The site addressed here, on a nitroreductase domain-containing protein from the Terrabacteria group, posed a mixed chemical problem. Nonpolar and aromatic side chains lay among charged groups and polar loops, so a binder had to cover hydrophobic surface without leaving buried polar atoms unpaired. All structures and outcomes below were computed, and none was tested by experiment.

Target sequence: MNETTKVIKSRRSIRQYKAKPVSDSDMETIMDAAIHAPNAQNLQTWHFAVVQNKQLIDNMVDIIKENIIKSGPPFLVERAKSPDYHTFHHAPVVIFITGDPASRFVQIDCGAALQTIALAAESFNIGTCPVASSVFLFESDKGKDIKKQIGIPDGYSFMCSLAMGYPEGEKPPTPPRKKEVIKYTK

Starting binder, a 66-residue helical miniprotein: MSEESRKLLAIVESMLEYAEKVLSKEEIEFLERVRDDLKENGTASPDDAEEVRELKDEVYYRYMEL

Predicted starting complex, target first:
């Protein structure tokens, strides 16, 4: 098993993070990997908002909680009210992945970029968690102001976000993988 | 039924409505039984109520995270 397949098998979604920041050098290397992900026709109709400011991240969580509590389904509301709730698991870095909804393959392109970021981070022993609940950030005027502040282009739609940081504690076990979803025709 | 039981029912019904695709067959059957107990008897056992509360936290991650 080579280094690439080791990294692929070792990556787990991480939900406990150290406060230790990710270095500028590692962030630059990881985000350079992101833009090398394949994308349809090389249109590059994606955007990566890298947020490293703790106070801004915590403010975004407050807005997300407020928006979920106001209008979310009950099981989300009750989770958002929990005193230990933090949308990004207290990660020191959050990356918003957005793209042009007019681009036919934008969701596939952004999914490829998301996993490329996660594997590049894993190769530095930096953990990640893909977080979709951050979409609730954009359901209020406060959240739309944040969208502008972090540079998300007008007309770009949310695809996913990624919590990122050094893992705290033990890595979760890998759940069973079904090999029967693979069919070889020889 | 009590306020706690009404809240529990709303949590259960919202998982069945929005999160069914991230539930196992066994989890769906459990939630359906708890829903029926709440609707018919106005309450669920303390053990079932605690299991619902634990399940909702895990279902949040399955529904909102990868």
């Amino acid at each position: 098993m080579n280094e690439t397949t080791k990294v692929i098998k070792s990556r787990r979604s991480i939900r406990q993070y150290k406060a230790k920041p990710v270095s500028d050098s590692d962030m630059e290397t990881i985000m350079d990997a992101a833009i090398h992900a394949p994308n349809a026709q090389n249109l590059q109709t994606w955007h990566f908002a890298v947020v490293q400011n703790k106070q801004l991240i915590d403010n975004m969580v407050d807005i997300i909680k407020e928006n979920i509590i106001k209008s979310g389904p009950p099981f989300l509301v009750e989770r958002a009210k929990s005193p230990d709730y933090h949308t990004f698991h207290h990660a020191p870095v959050v990356i918003f992945i957005t793209g042009d909804p007019a681009s036919r393959f934008v969701q596939i392109d952004c999914g490829a970029a998301l996993q490329t970021i996660a594997l590049a981070a894993e190769s530095f022993n930096i953990g990640t968690c893909p977080v979709a609940s951050s979409v609730f950030l954009f359901e209020s005027d406060k959240g739309k102001d944040i969208k502008k502040q972090i540079g998300i282009p007008d007309g770009y739609s949310f695809m996913c976000s990624l919590a990122m940081g050094y893992p705290e504690g033990e890595k979760p076990p890998t759940p069973p993988r079904k090999k029967e979803v693979i069919k070889y025709t020889k | 039924m009590s306020e706690e039981s009404r809240k529990l029912l709303a949590i259960v019904e919202s998982m069945l409505e929005y999160a069914e695709k991230v539930l196992s067959k066994e989890e769906i059957e459990f939630l359906e039984r708890v829903r029926d107990d709440l609707k018919e008897n106005g309450t669920a056992s303390p053990d079932d109520a605690e299991e619902v509360r634990e399940l909702k936290d895990e279902v949040y991650y399955r529904y909102m995270e990868l």

Each step was made on, and compared with, the best design so far, termed the reference. Mutations always refer to the binder.

The first step was Y61I, in helix 3. The starting design could not be placed reliably on the target, so no contacts could be assigned to Tyr61. Predicted binding was far stronger, and the variant became the reference. Ile61 packed against target Arg15. Removing the large phenolic ring may have let this end of the helix approach the target.

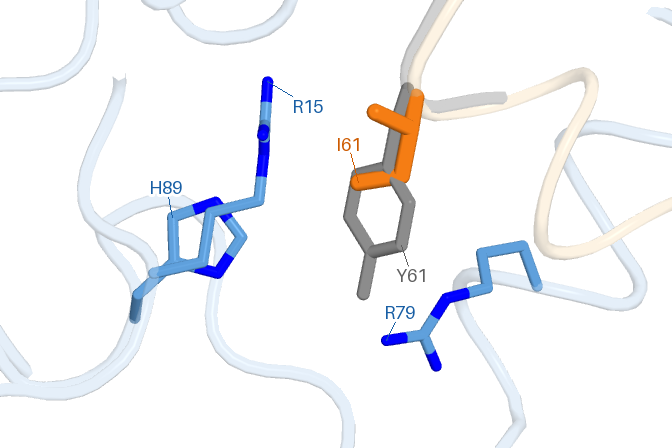
Y61I near target Arg15, Arg79 and His89, with the old side chain in gray, the new one in orange and target residues in blue. Each close-up shows one of several predicted models, with close polar atoms joined by dashes; some don't hold up in repeat predictions, and the text doesn't count them.

L66A shortened the binder's C-terminal residue. Leu66 had packed on target Pro130 and used its backbone to hydrogen-bond with Ser13, Arg15 and the Pro130 backbone. The variant ranked far worse and was discarded. No reliable binding mode remained. Alanine offers the same backbone groups, so the contacts explained little; the interface at this stage may have been too marginal to tolerate a small loss.

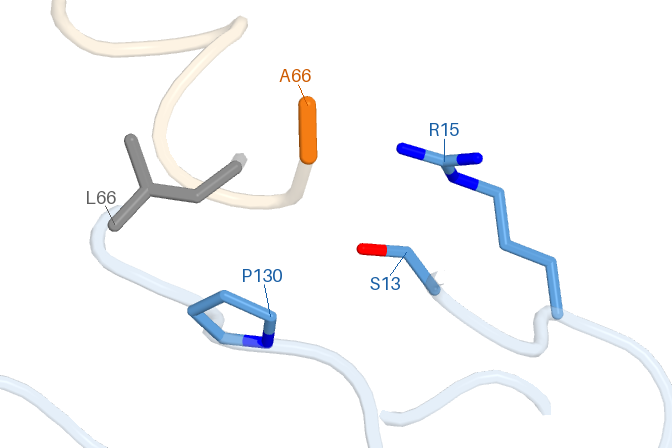
L66A beside target Ser13, Arg15 and Pro130.

E20P altered the loop after helix 1, where Glu20 had no persistent contact with the target. The mutation was predicted to be beneficial and was carried forward. Pro20 also stayed clear of the target, so any effect was presumably indirect, perhaps a stiffening of the turn between helices.

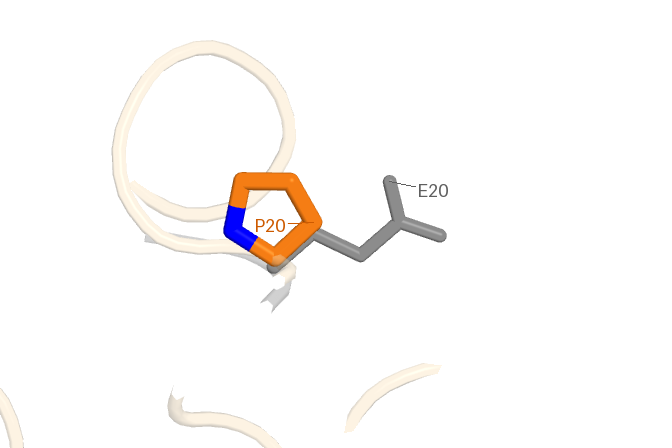
E20P, with no target residue close enough to be drawn.

In E65Q, an amide replaced a carboxylate. Binder Glu65 had formed a salt bridge with target Arg15, hydrogen-bonded to His89 and packed against His89, Cys129 and Val131. Predicted affinity was far lower, and glutamate was retained. The variant could not be positioned with confidence. Because the two side chains are nearly the same size, the missing negative charge beside Arg15 was the likely cause.

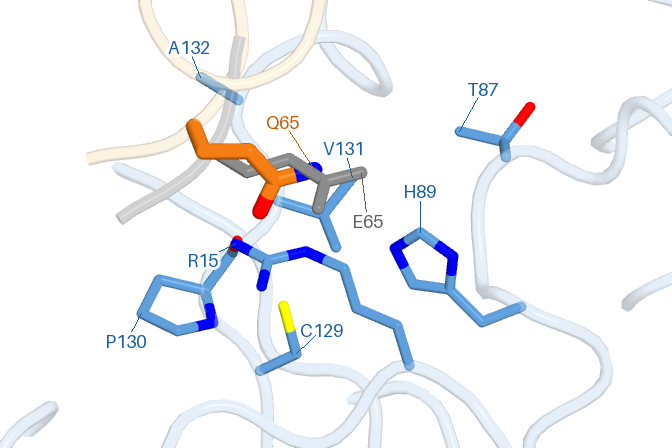
E65Q among target residues including Arg15, His89, Cys129 and Val131.

K56Y changed a helix 3 lysine that had rested against target Glu78. The variant was predicted to bind far worse and was not kept. Its placement on the target became uncertain, possibly because a rigid aromatic ring could not fit where the flexible lysine had lain.

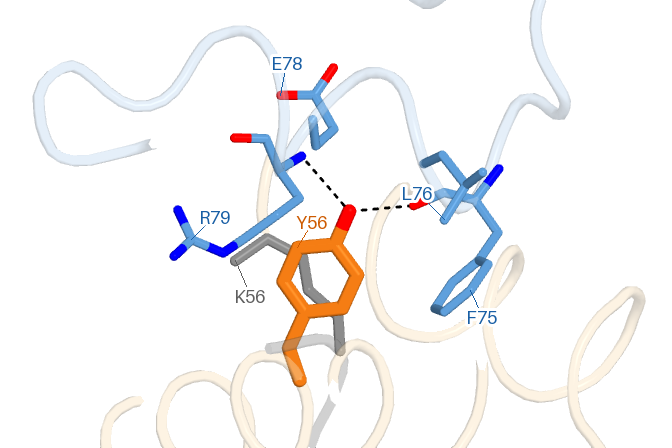
K56Y facing target Phe75, Leu76, Glu78 and Arg79.

The next step was D37I+K56V. Asp37, in helix 2, had no stable target contact, and Lys56 still lay against target Glu78. This pair ranked far better and became the reference. Ile37 remained off the interface, whereas Val56 packed on target Phe75, Glu78 and Arg79. Binder Asp57 gained a salt bridge to Arg79 and binder Tyr60 reached Ser133, while binder Lys7 and Met64 lost contact with Glu78 and Phe136, respectively. A compact nonpolar residue at 56 plausibly seated helix 3 more closely, although neither mutation was tried alone.

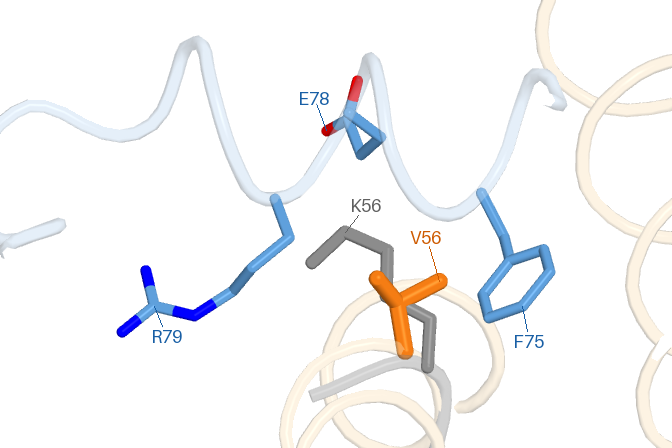
K56V against target Phe75, Glu78 and Arg79.

S14Y+R53Y+L66R touched three separate regions. In helix 1, Ser14 had packed on target Pro74 and hydrogen-bonded to the Phe75 backbone; binder Arg53 had paired with target Glu78; and binder Leu66 had bound Ser13, Arg15 and Pro130 as before. The combination was predicted to be strongly deleterious and was dropped. No dependable pose was obtained. Crowding at position 14, the lost salt bridge or a new positive charge near target Arg15 could each have contributed.

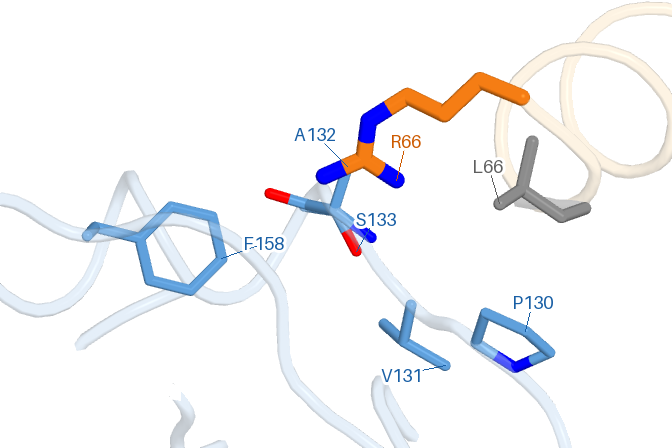
L66R laid onto the earlier design's pose, near target Pro130, Val131, Ala132, Ser133 and Phe158.

A49V+I61P modified helix 3, where Ala49 had no regular target partner and Ile61 packed on target Arg15. Predicted binding was essentially unchanged, and the reference stood. Val49 made no lasting contact, and Pro61 only grazed Arg15. Binder Tyr63 picked up target Leu76, while binder Tyr60 lost its packing on Ser133. This tolerance suggested that the earlier gain at position 61 owed more to removing tyrosine than to the isoleucine contact itself.

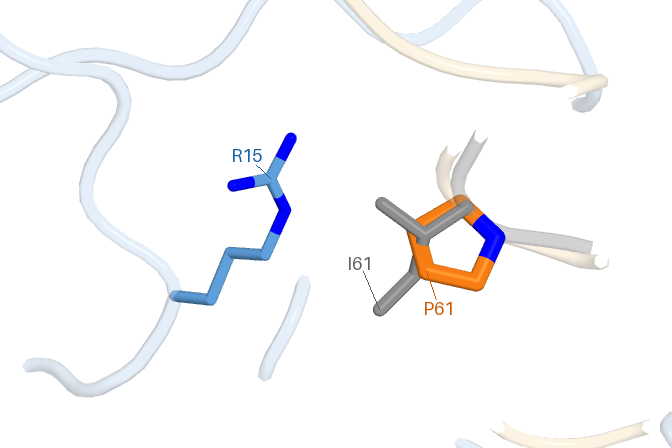
I61P next to target Arg15.

L66A was then applied to the current reference, in which Leu66 still packed on target Pro130 and made backbone hydrogen bonds to Ser13, Arg15 and Pro130. The mutation was predicted to be neutral and was not adopted. Ala66 preserved all these interactions. The leucine side chain thus appeared dispensable once the rest of the interface had improved, showing how the same mutation can fare differently in different backgrounds.

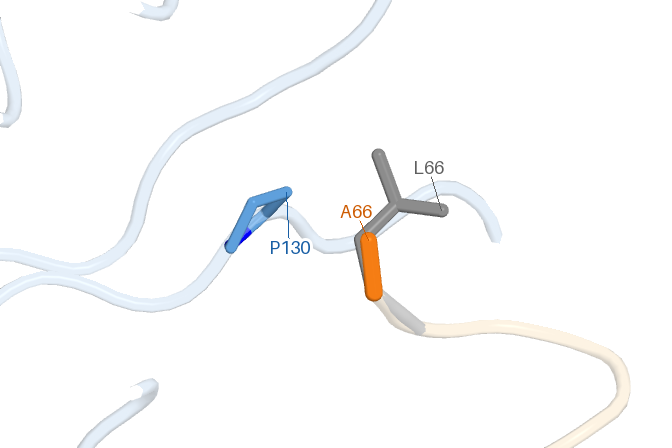
L66A beside target Pro130.

E50R+R53K+L66A combined that truncation with mutations in helix 3. Glu50 had been free of steady contacts, Arg53 had formed a salt bridge with target Glu78, and Leu66 had held its usual partners. The variant ranked about level with the reference, which was retained. Arg50 found no partner, Lys53 scarcely reached Glu78, and Ala66 again kept the terminal contacts. The salt bridge from position 53 therefore seemed to contribute little.

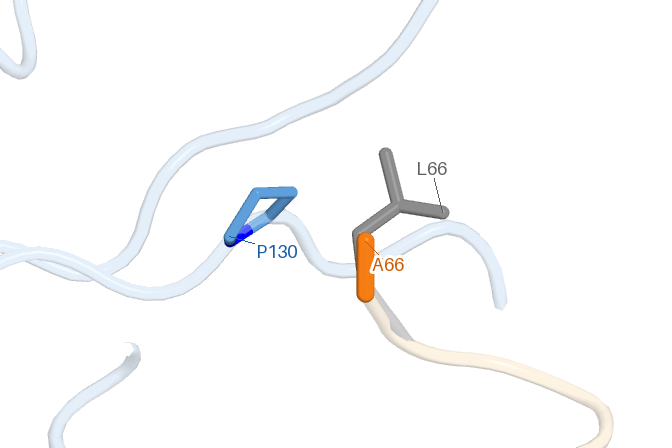
L66A, as part of the triple mutant, beside target Pro130.

K39R exchanged basic residues in helix 2, where Lys39 had not engaged the target. Predicted affinity stayed about the same, and the mutation was set aside. Arg39 likewise made no sustained contact, as might be expected of a conservative replacement away from the interface.

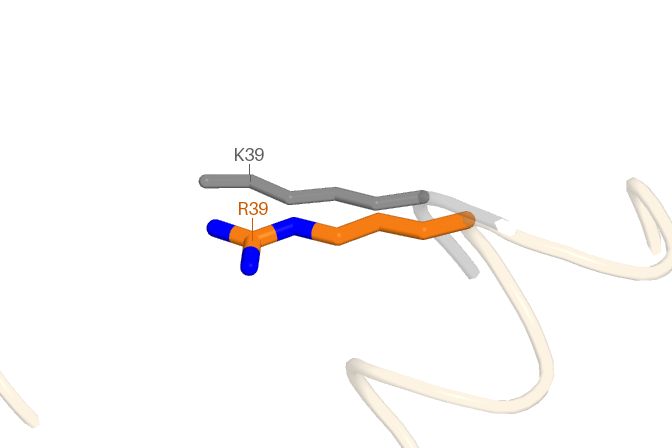
K39R, with no target residue within drawing range.

In V22N+T43E+R53K, the loop residues Val22 and Thr43 had lacked stable target contacts, while Arg53 had paired with target Glu78. The variant was predicted to bind better and became the reference. Asn22 and Glu43 stayed off the target, Lys53 only brushed Glu78, and binder Tyr63 gained packing on target Leu76. The contacts did not clearly explain the result, since that Tyr63 contact and R53K had each appeared in neutral variants. More polar loops may have suited the binder's own fold.

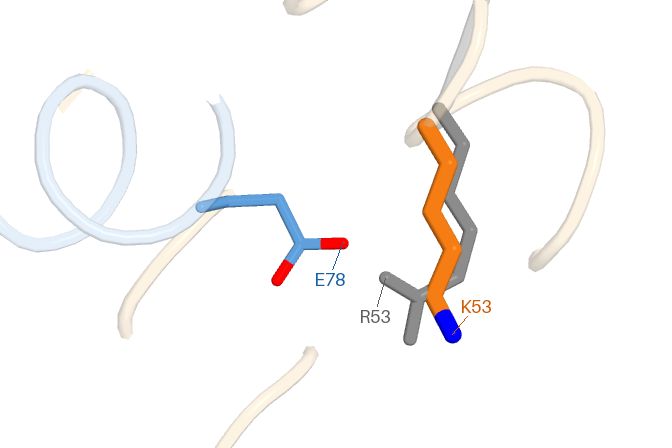
R53K near target Glu78.

S14I+M64V introduced β-branched residues into helices 1 and 3. Ser14 had contacted target Pro74 and the Phe75 backbone; binder Met64 had packed on target Leu76, Ser133 and Phe136 and shared a backbone hydrogen bond with Ala132. Predicted binding was far weaker, and the pair was rejected. The model no longer gave a trustworthy complex. Isoleucine lacks the serine hydroxyl and valine lacks the reach of methionine, so either could have been responsible.

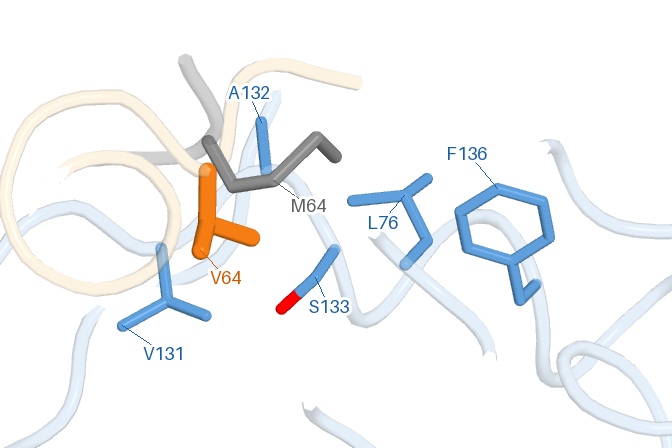
M64V superimposed on the earlier design's pose, near target Leu76, Ala132, Ser133 and Phe136.

Y60Q replaced a helix 3 tyrosine that had packed on target Leu76, Arg79, Tyr85 and Ser133 and hydrogen-bonded to the last two. It ranked far worse, so Tyr60 stayed. No well-defined binding mode survived. Glutamine can form hydrogen bonds, but it probably could neither fill the ring's space nor reach the same partners.

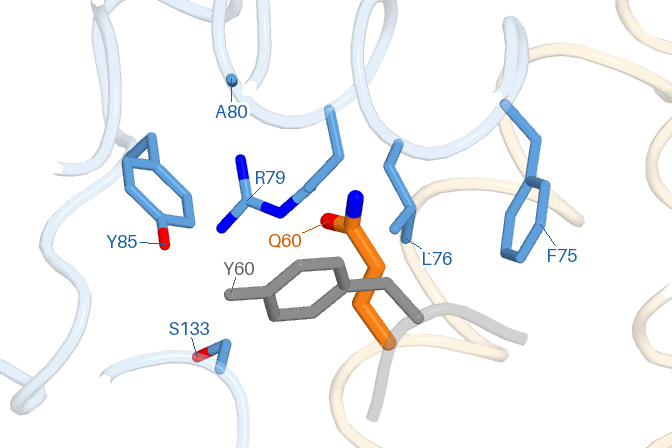
Y60Q laid onto the earlier design's pose, among target Leu76, Arg79, Tyr85 and Ser133.

I11N+V56F+L66I followed. Binder Ile11 had packed on target Pro74, Phe75 and Glu78, binder Val56 on Phe75, Glu78 and Arg79, and binder Leu66 on Pro130, alongside its backbone hydrogen bonds. Predicted affinity was much lower, and the reference was unchanged. The variant had no reliable placement. Asparagine put a polar group against a largely nonpolar patch, and phenylalanine recalled the bulk of K56Y, but the individual effects could not be separated.

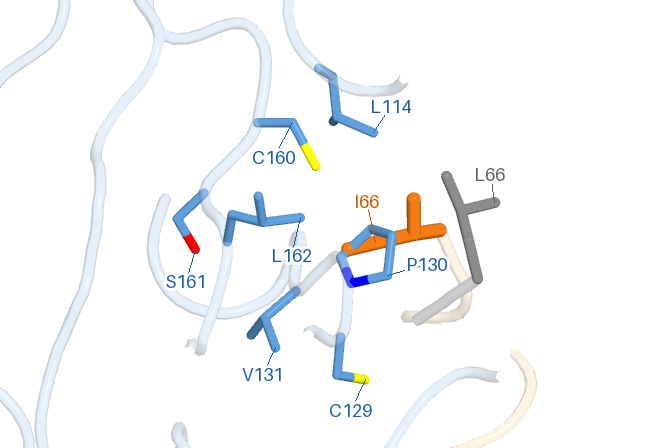
L66I superimposed on the earlier design's pose, near target Cys129, Pro130 and Val131.

Y18H+Y60F altered two binder tyrosines. Tyr18 had lain on target Pro73, while Tyr60 had packed on Leu76, Arg79, Tyr85 and Ser133, with hydrogen bonds to Tyr85 and Ser133. The pair was predicted to be strongly deleterious and was not carried forward. His18 and Phe60 kept the corresponding packing, but the hydrogen bonds from position 60 disappeared, as did the contact of binder Tyr63 with target Leu76. Loss of the Tyr60 hydroxyl was a plausible cause, although a contribution from Y18H could not be excluded.

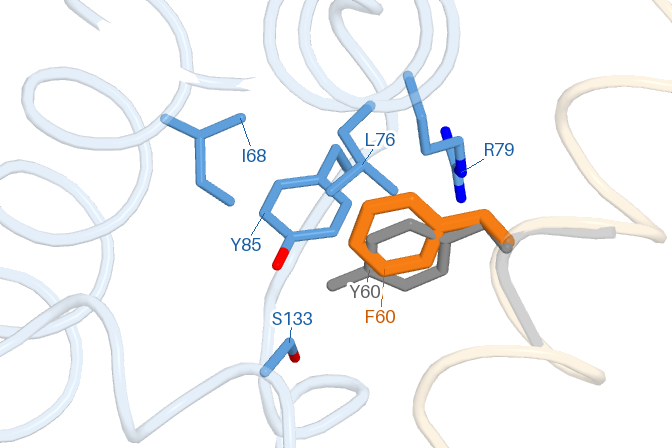
Y60F among target Leu76, Arg79, Tyr85 and Ser133.

S14F was made alone, at the serine that packed on target Pro74 and hydrogen-bonded to the Phe75 backbone. The variant was predicted to bind far worse and was discarded. It could not be placed convincingly on the target. Together with the tyrosine and isoleucine variants, this suggested a close approach that needed a small side chain, a well-placed hydroxyl, or both.

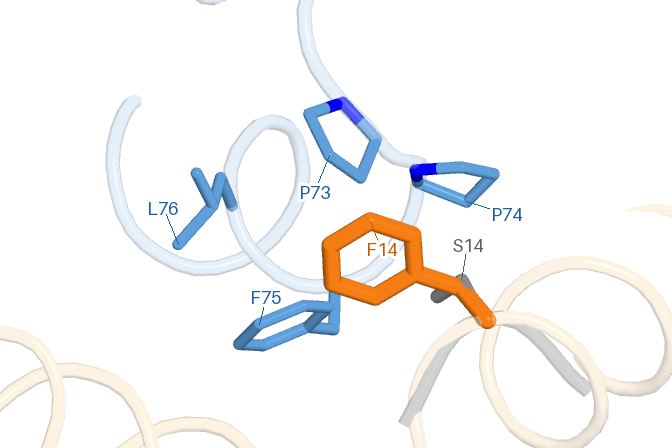
S14F laid onto the earlier design's pose, against target Pro73, Pro74, Phe75 and Leu76.

A10E added a charge to helix 1, where Ala10 had touched target Pro74. The mutation was predicted to be neutral, and alanine was kept. Glu10 still packed on Pro74, presumably because this position lay at the rim, where a carboxylate could remain in solvent.

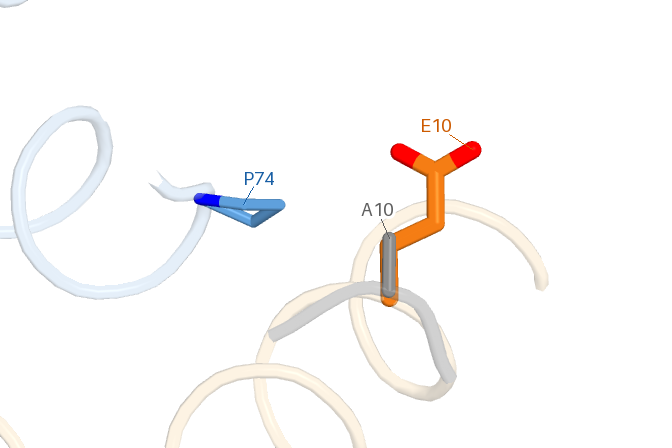
A10E beside target Pro74.

The best design overall was the reference established by V22N+T43E+R53K, which also carried Y61I, E20P, D37I and K56V. It ranked far better than the start and had a confidently predicted interface.

Final binder sequence: MSEESRKLLAIVESMLEYAPKNLSKEEIEFLERVRDILKENGEASPDDAEEVKELVDEVYIRYMEL

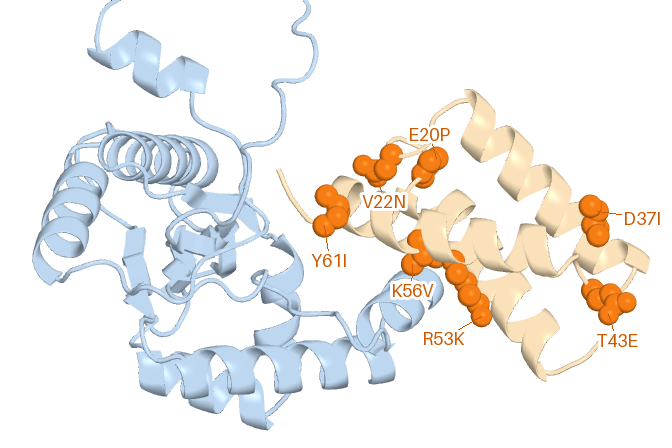
The whole final complex, with the target in pale blue, the binder in pale orange and side chains that differ from the start as orange spheres.

Overall, the predictions favored a binder that covered target Pro73 to Arg79 with two helices and extended its C-terminus toward Arg15 and Pro130. Binder Ile11, Met15, Val59 and Tyr63 supplied hydrophobic packing around target Phe75, and binder Met64 reached Leu76 and Phe136, although none was mutated alone. Single mutations most clearly supported a small hydrogen-bonding serine at binder position 14, tyrosine at 60 and a carboxylate at 65 opposite target Arg15 and His89. Compact nonpolar residues suited 56 and 61, and binder Asp57 complemented target Arg79. Position 66 appeared to act mainly through its backbone, with alanine tolerated only in the improved background, while 10, 39 and 53 accepted the polar replacements seen in neutral or improved variants. The predictions disfavored bulk at 14, aromatic rings at 56, tyrosine at 61, loss of the charge at 65 and loss of the phenolic side chain at 60.